# Reading a nanobody interface, swap by swap

The target is a galectin from Panagrolaimus davidi, possibly a single domain of it: MTHELNVDSTYIRLVRPNDRFSITLTANYQKNIAFRIRADNQMVFVGCKGGMFRKPGENVTVNFFVQSEFDTFKISVDYTEVETAANENPFFGELQPRQELVKIIKIEVHSVDNDN

The starting binder is a nanobody (VHH): EVQLVESGGGLVQPGGSLRLSCAASDYISSFDLMGWYRQAPGKGREFVAAILRDGDTRYADSVKGRFTISRDNSKNTVYLQMNSLRAEDTAVYYCAAVDLGGDMARYWGQGTQVTVSS

The predicted pose of the binder on its target:
Amino acid sequence: MTHELNVDSTYIRLVRPNDRFSITLTANYQKNIAFRIRADNQMVFVGCKGGMFRKPGENVTVNFFVQSEFDTFKISVDYTEVETAANENPFFGELQPRQELVKIIKIEVHSVDNDN
Amino acid sequence: EVQLVESGGGLVQPGGSLRLSCAASDYISSFDLMGWYRQAPGKGREFVAAILRDGDTRYADSVKGRFTISRDNSKNTVYLQMNSLRAEDTAVYYCAAVDLGGDMARYWGQGTQVTVSS
């Protein structure tokens, strides 16, 4: 039985002029997990591009800064199992993860104005 | 406290070049992002360029191909090379540093004036 990586939200409202937000990733997996963070917009900056979880219950908070006014963008959390002896995150190494073993969590972010 | 000091501004003719510098009081490698913003009279502060911790760069569309951001970690300084300057580039240019750690803090310099006029 496999456990998965959990995010605290897959839908985020970012109310202008707020330009910063966070997500929290929690490992629910008995085996080690490597992950990377991607955004579909070059003007979204991420404080942590990826990492590794080595035991269940570990979590990390990933902070974001949005440099431009966009209505909607997406964040992807890509993750895969890694062997216990792995010292390097394969998403950032020479040996890339096998694509069929990579799981993806999509997070929609909507930049909205205050309600009138 | 983090201090950012800009220099290199001045008066230049259209088509000319300037290089701005931003010296930081803390190691620039400790920030997730450093960059440049500008504010023209009567306008809001707008993004110009950024360099990320890993060396990746980002530019506003209005300056792509004309401006280049770079850094020298040994001099603790970020640079903005501005080529093919236009009158609409006239503004006060501000250095910024962003720490996406717990506080998600953003720091500003005092600004340096760039004036493009014949």
């Amino acid at each position: 039985m496999t456990h998965e990586l959990n995010v605290d939200s897959t839908y985020i409202r970012l109310v202008r002029p707020n330009d910063r937000f966070s997500i929290t990733l929690t490992a629910n997996y008995q085996k080690n997990i490597a992950f990377r963070i991607r955004a579909d917009n070059q003007m979204v900056f991420v404080g942590c591009k990826g990492g590794m979880f080595r035991k269940p219950g570990e979590n990390v908070t990933v902070n974001f800064f949005v440099q431009s006014e966009f209505d909607t963008f997406k964040i992807s959390v890509d993750y895969t199992e890694v062997e216990t002896a792995a010292n390097e995150n394969p998403f950032f190494g020479e040996l890339q993860p096998r694509q069929e073993l990579v799981k993806i969590i999509k997070i929609e972010v909507h930049s909205v104005d205050n309600d009138n | 406290e983090v201090q950012l000091v800009e220099s290199g501004g001045g008066l230049v003719q259209p088509g000319g070049s300037l290089r701005l510098s931003c010296a930081a009081s803390d190691y620039i490698s400790s920030f997730d992002l450093m960059g440049w913003y500008r504010q023209a009279p009567g306008k809001g502060r707008e993004f110009v360029a950024a360099i990320l911790r890993d060396g990746d760069t980002r530019y506003a569309d209005s300056v792509k191909g004309r401006f280049t951001i770079s850094r020298d970690n040994s001099k603790n300084t970020v640079y903005l090379q501005m080529n093919s300057l236009r009158a609409e580039d006239t503004a006060v240019y501000y250095c910024a540093a962003v720490d996406l750690g717990g506080d998600m803090a953003r720091y500003w310099g005092q600004g340096t004036q760039v004036t493009v006029s014949s």

Residues are numbered sequentially along each chain, without an antibody numbering scheme. The site takes in the target's strand residues Arg20, Phe45, Val46, Val60, Thr61, Asn63, Phe64 and Phe65, along with loop residues Gln42, Met43, Gly47, Cys48 and Gln67.

Every structure and binding outcome here is a computer prediction, not a measurement. Each round applies one or more swaps to the incumbent, the best design so far, and compares the result with it.

## Round 1

Problem: Is the interaction with the target likely to be reinforced by Leu52Ile/Leu100Tyr?

Solution: No, it is likely to be badly undermined. In the incumbent, CDR2's Leu52 rests against the target's Phe45. CDR3's Leu100 lies on the target's Val46, Gly47 and Phe65, while its backbone hydrogen-bonds to Asn63. Isoleucine branches nearer the backbone and tyrosine is larger, so either could spoil a close fit. The variant has no reliable pose to show which, and both leucines stay.

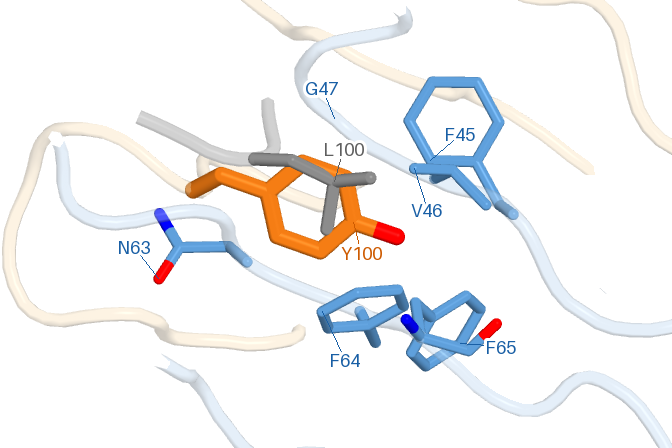
Leu100Tyr near the target's Val46, Gly47, Asn63 and Phe65, with the old side chain gray, the new one orange and target residues blue. These views use one predicted model apiece and draw its polar contacts as dashes; a bond that most other predictions lack is treated as absent in the text.

## Round 2

Problem: How is predicted binding affected by Arg58Lys?

Solution: Negatively. Arg58, in CDR2, hydrogen-bonds to the backbone of the target's Gln42 and lies against Gln42 and Phe45. Lysine keeps the positive charge, yet the model cannot place this variant with confidence. Arginine's flat guanidinium group, suited to both hydrogen bonding and packing, probably offers more than charge alone. The incumbent stands.

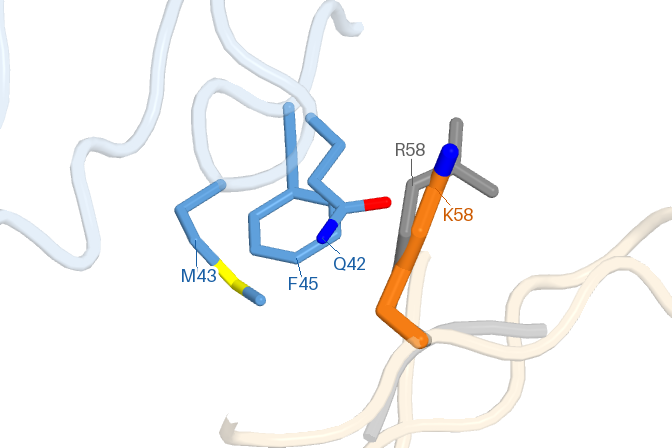
Arg58Lys beside the target's Gln42, Met43 and Phe45.

## Round 3

Problem: Does Asp54Phe/Asp56Lys compromise predicted recognition of the target?

Solution: Yes, severely. Both CDR2 aspartates form salt bridges with the target's Lys49. The swaps put a bulky ring and a like charge in their place, and no dependable pose emerges. Lost attraction, repulsion or crowding could each be responsible, so this does not show that the bridges themselves are essential. The aspartates remain.

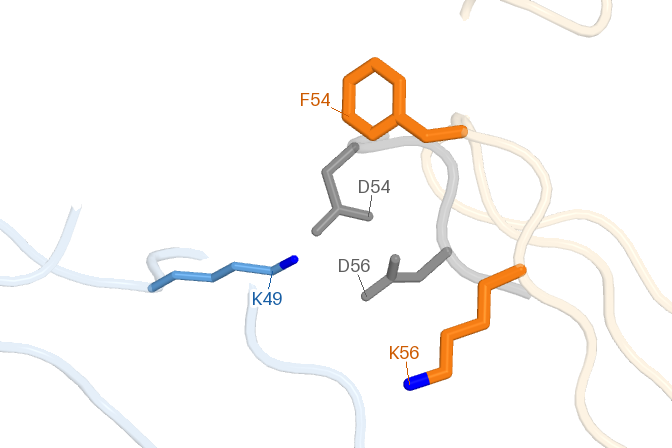
Asp54Phe and Asp56Lys with the target's Lys49.

## Round 4

Problem: Is the interaction likely to be reinforced by Gly101Ser?

Solution: No, it is likely left much as it is. The backbone of CDR3's Gly101 hydrogen-bonds to the target's Asn63, which serine only grazes. The binder's Asp56 also loses its salt bridge to Lys49. Neither contact appears indispensable, but serine brings no advantage and is not kept.

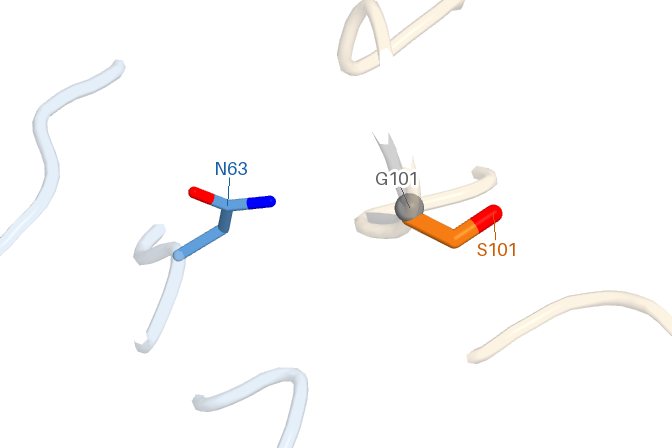
Gly101Ser next to the target's Asn63.

## Round 5

Problem: How is predicted binding affected by Arg58Asn/Arg106Tyr?

Solution: Very negatively. Asparagine is probably too short to reproduce Arg58's contacts with the target's Gln42 and Phe45. In CDR3, Arg106 pairs with the target's Asp19 and touches Phe65, though it also sits near the like-charged Arg20. Tyrosine would remove both the attraction and the repulsion. With no trustworthy pose the effects cannot be separated, although round 2 makes position 58 a suspect. The incumbent holds.

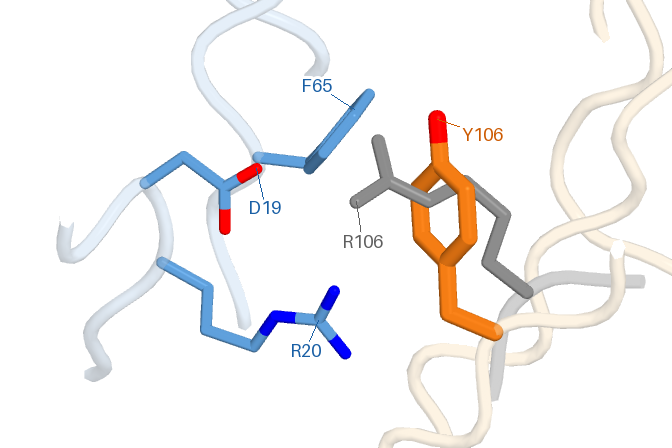
Arg106Tyr among the target's Asp19, Arg20 and Phe65.

## Round 6

Problem: Does Gly101His compromise predicted recognition?

Solution: No, recognition is essentially unaffected. Histidine gives up glycine's bond to the target's Asn63, and instead leans on Gly47 and hydrogen-bonds to its backbone. The bridge from the binder's Asp56 to Lys49 disappears too. There seems to be room for a ring here, but gains and losses apparently cancel, and the incumbent keeps its glycine.

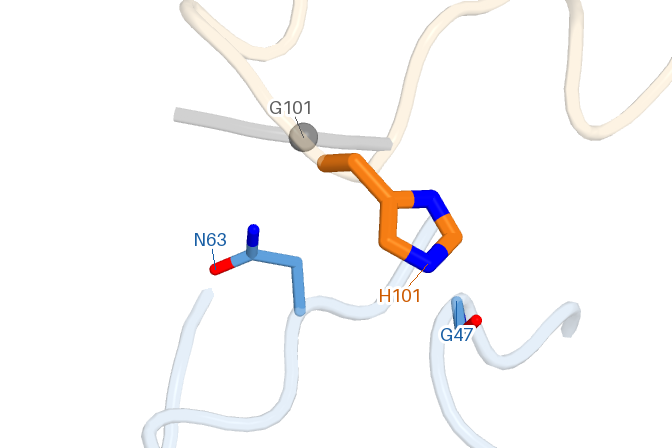
Gly101His with the target's Gly47 and Asn63.

## Round 7

Problem: Is the interaction likely to be reinforced by Leu33Phe/Arg106Glu?

Solution: Yes, likely reinforced. In CDR1, Phe33 takes over leucine's contact with the target's Phe45, offering one aromatic ring to another. Glu106 gives up arginine's contacts with Asp19 and Phe65, but turns a like-charge encounter with the target's Arg20 into a salt bridge. Both changes make chemical sense, and this round cannot divide the credit.

Elsewhere, the binder's Ala50 now touches Phe45, and its Gly102 backbone bonds to Asn63. It loses Tyr37's packing on Gln67, Asp56's bridge to Lys49 and Met104's backbone bond to Arg20. This variant becomes the incumbent.

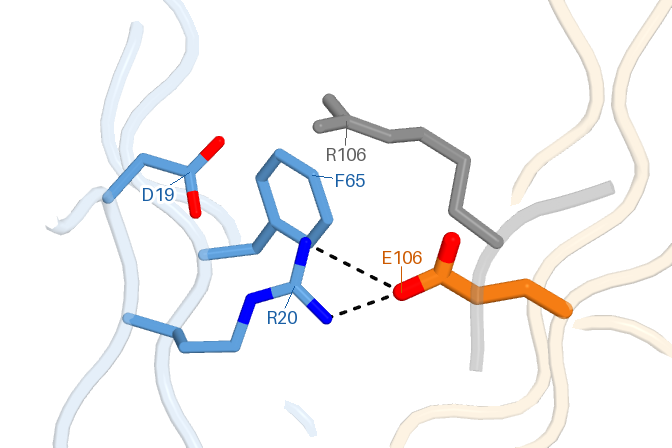
Arg106Glu facing the target's Asp19, Arg20 and Phe65.

## Round 8

Problem: How is predicted binding affected by Gly102Pro/Ala105Arg?

Solution: Positively. The contacts at these CDR3 positions do not explain why: proline only brushes the target's Asn63, where glycine made a backbone hydrogen bond, and neither residue at 105 touches the target consistently. The binder's Tyr37 and Val98 do regain their packing on Gln67 and Phe65, respectively. Proline may stiffen the loop in a useful shape, but neither swap is tested alone. Both pass into the new incumbent.

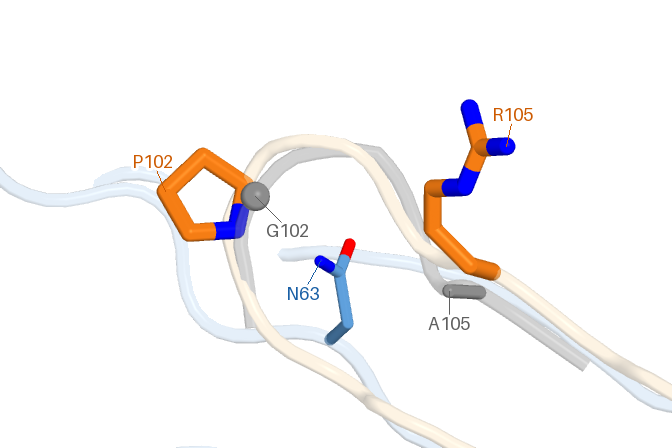
Gly102Pro and Ala105Arg, shown with the target's Asn63.

## Round 9

Problem: Does Phe33Val/Tyr59Lys compromise predicted recognition?

Solution: Yes, heavily. In the incumbent, Phe33 lies against both Phe45 and Phe65 of the target, whereas CDR2's Tyr59 hardly reaches Met43. The variant finds no convincing pose. Valine is probably too small to span the target's rings, though the lysine may also contribute. Neither swap is kept.

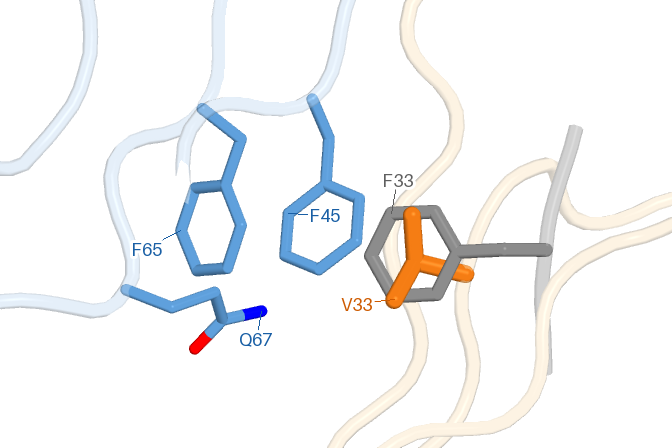
Phe33Val near the target's Phe45, Phe65 and Gln67.

## Round 10

Problem: Is the interaction likely to be reinforced by Ala50Phe?

Solution: No, it is likely to be seriously undermined. CDR2's Ala50 touches the target's Phe45 with just a methyl group, and with phenylalanine the pose becomes uncertain. The binder's Phe33, Leu52 and Arg58 already surround that target ring, so another large side chain probably has nowhere to go. Alanine stays.

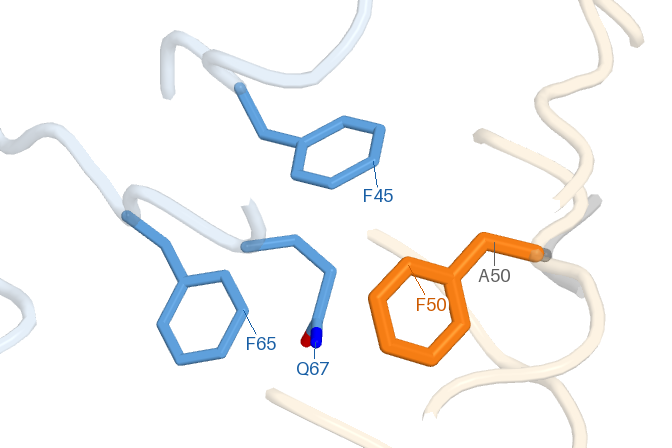
Ala50Phe with the target's Phe45, Phe65 and Gln67.

## Round 11

Problem: How is predicted binding affected by Asp32Asn?

Solution: Negatively. CDR1's Asp32 barely reaches the target's Gly47, while asparagine, whose amide can donate a hydrogen bond, bonds to that residue's backbone. However, the binder's Arg58 comes away from Met43 and its Val98 from Phe65. The new bond may come at the price of a poorer fit elsewhere. The incumbent keeps Asp32.

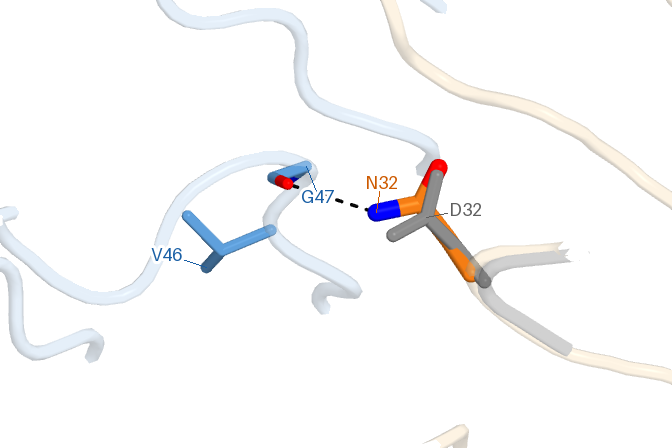
Asp32Asn beside the target's Val46 and Gly47.

## Round 12

Problem: Does Phe33Leu compromise predicted recognition?

Solution: Yes, greatly. This reversal removes the ring lying on the target's Phe45 and Phe65, and leaves no credible pose. As a single swap, it shows that the incumbent depends on Phe33, probably for its broad aromatic face. Leucine does support a pose in the starting design, so the requirement seems to depend on the other swaps now present. Phe33 stays.

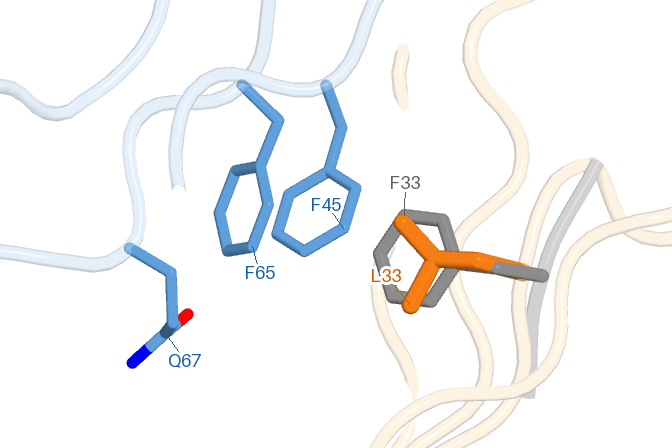
Phe33Leu by the target's Phe45, Phe65 and Gln67.

## Round 13

Problem: Is the interaction likely to be reinforced by Phe33Ser/Glu106Arg?

Solution: No, it is likely to be sharply undermined, and the model settles on no firm pose. Small, polar serine can hardly cover the target's Phe45 and Phe65, and arginine replaces the salt-bridge partner of the target's Arg20 with a like charge. Since losing Phe33 is damaging by itself, this round says little about position 106. The incumbent is unchanged.

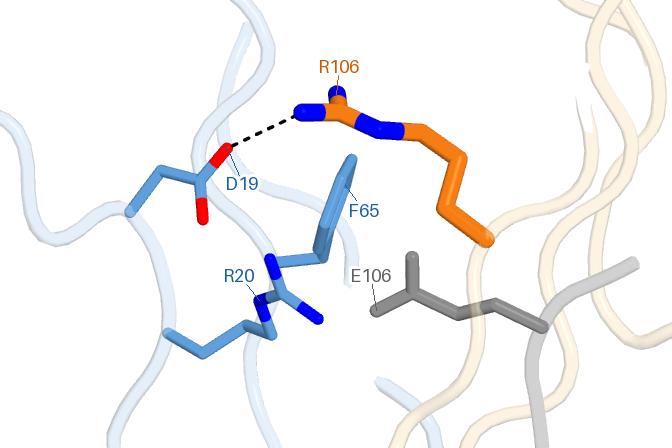
Glu106Arg near the target's Asp19, Arg20 and Phe65.

## Round 14

Problem: How is predicted binding affected by Val98Phe/Asp103Gly?

Solution: It isn't, really. In CDR3, Phe98 rests on the target's Phe65 as valine does, and position 103 makes no lasting target contact with either side chain. The larger hydrophobic group seems to be tolerated in this pairing without adding anything. Neither swap is adopted.

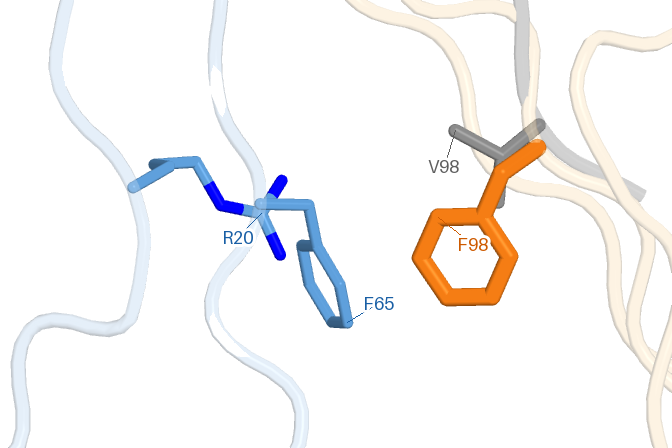
Val98Phe with the target's Arg20 and Phe65.

## Round 15

Problem: Does Val98Tyr compromise predicted recognition?

Solution: Yes, recognition is compromised. Tyrosine still meets the target's Phe65, but the binder's Leu52 loses touch with Phe45. Given the previous round, size alone is an unlikely explanation. The hydroxyl may be hard to accommodate, or Gly103 may have helped make room for the ring there. Val98 remains.

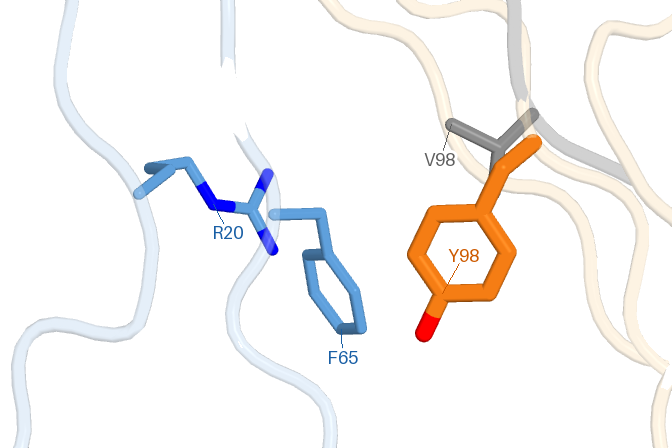
Val98Tyr with the target's Arg20 and Phe65.

## Round 16

Problem: Is the interaction likely to be reinforced by Gly101His in the present incumbent?

Solution: Yes, likely reinforced. Histidine replaces glycine's backbone bond to the target's Asn63 with packing against Gly47 and Cys48, and the backbone of the binder's Pro102 picks up a bond to Asn63. The gain comes despite losing Asp54's bridge to Lys49 and Arg58's contact with Met43.

The same swap is neutral in round 6. The swaps adopted since then, perhaps the neighboring proline, may position the loop so that it gains histidine's packing while still holding Asn63. His101 joins the incumbent.

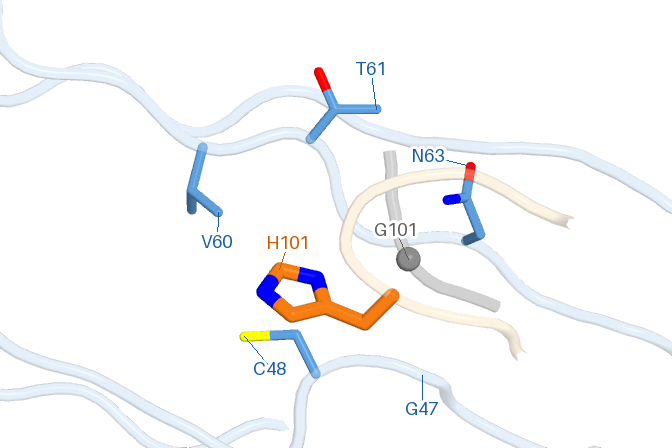
Gly101His among the target's Gly47, Cys48, Val60, Thr61 and Asn63.

## Round 17

Problem: How is predicted binding affected by Leu52Met/Glu106Ser?

Solution: Very negatively. Methionine keeps leucine's contact with the target's Phe45, but serine loses the salt bridge to Arg20 and makes no steady contact in return. The binder's Tyr37 also stops packing against Gln67. The missing charge pair is the most evident explanation, though flexible methionine could share the blame. Both swaps are dropped.

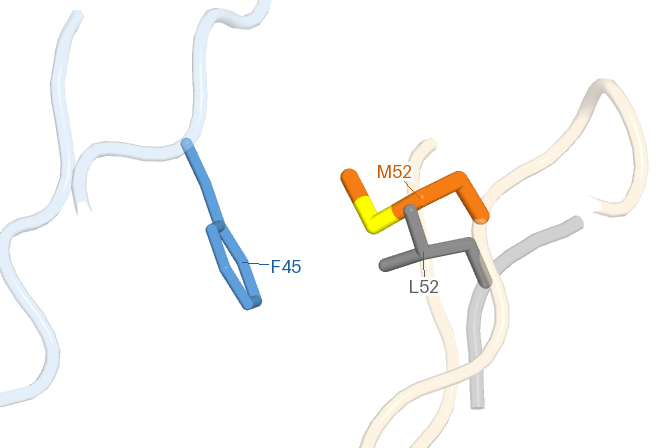
Leu52Met against the target's Phe45.

## The resulting design

The best design overall is the incumbent from round 16: EVQLVESGGGLVQPGGSLRLSCAASDYISSFDFMGWYRQAPGKGREFVAAILRDGDTRYADSVKGRFTISRDNSKNTVYLQMNSLRAEDTAVYYCAAVDLHPDMREYWGQGTQVTVSS

It carries Leu33Phe/Gly101His/Gly102Pro/Ala105Arg/Arg106Glu. Its modelled interface is confident, and it is predicted to bind far better than the starting nanobody.

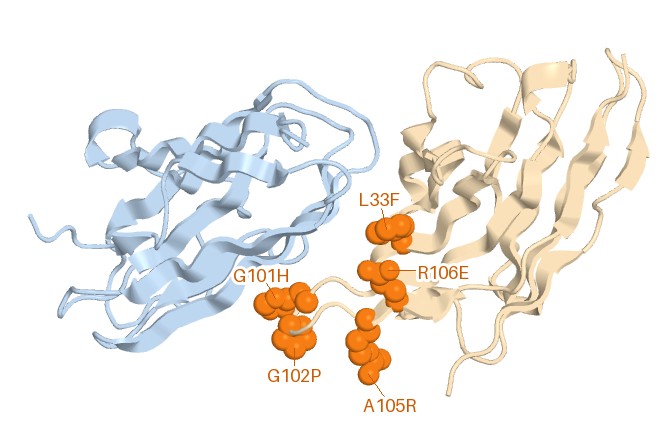
The whole final complex, with the target pale blue, the binder pale orange and side chains that differ from the start as orange spheres.

## What this target wants

The predictions favor a closely fitted hydrophobic surface over the target's Phe45 and Phe65. On the binder, that means an aromatic Phe33 spanning both rings, a small Ala50, and aliphatic side chains at Leu52, Val98 and Leu100. Met104 adds packing on Arg20, Asn63 and Phe65, while framework Phe47 covers Met43, Phe45 and Gln67 and Tyr37 hydrogen-bonds to Gln67, though none of these binder positions is varied.

Around that core, the predictions favor arginine at binder position 58 to reach the target's Gln42 backbone, and a negative charge at 106 opposite Arg20. In the final CDR3, His101 lies on Gly47 and Cys48, while the backbones of Leu100 and Pro102 bond to Asn63. Salt bridges to Lys49 appear dispensable, although a ring and a positive charge together at 54 and 56 fare badly.

The predictions argue against shrinking Phe33, crowding position 50, replacing Arg58 even with lysine, or placing tyrosine at 98. They also discourage trading packing for an added hydrogen bond, as Asp32Asn does.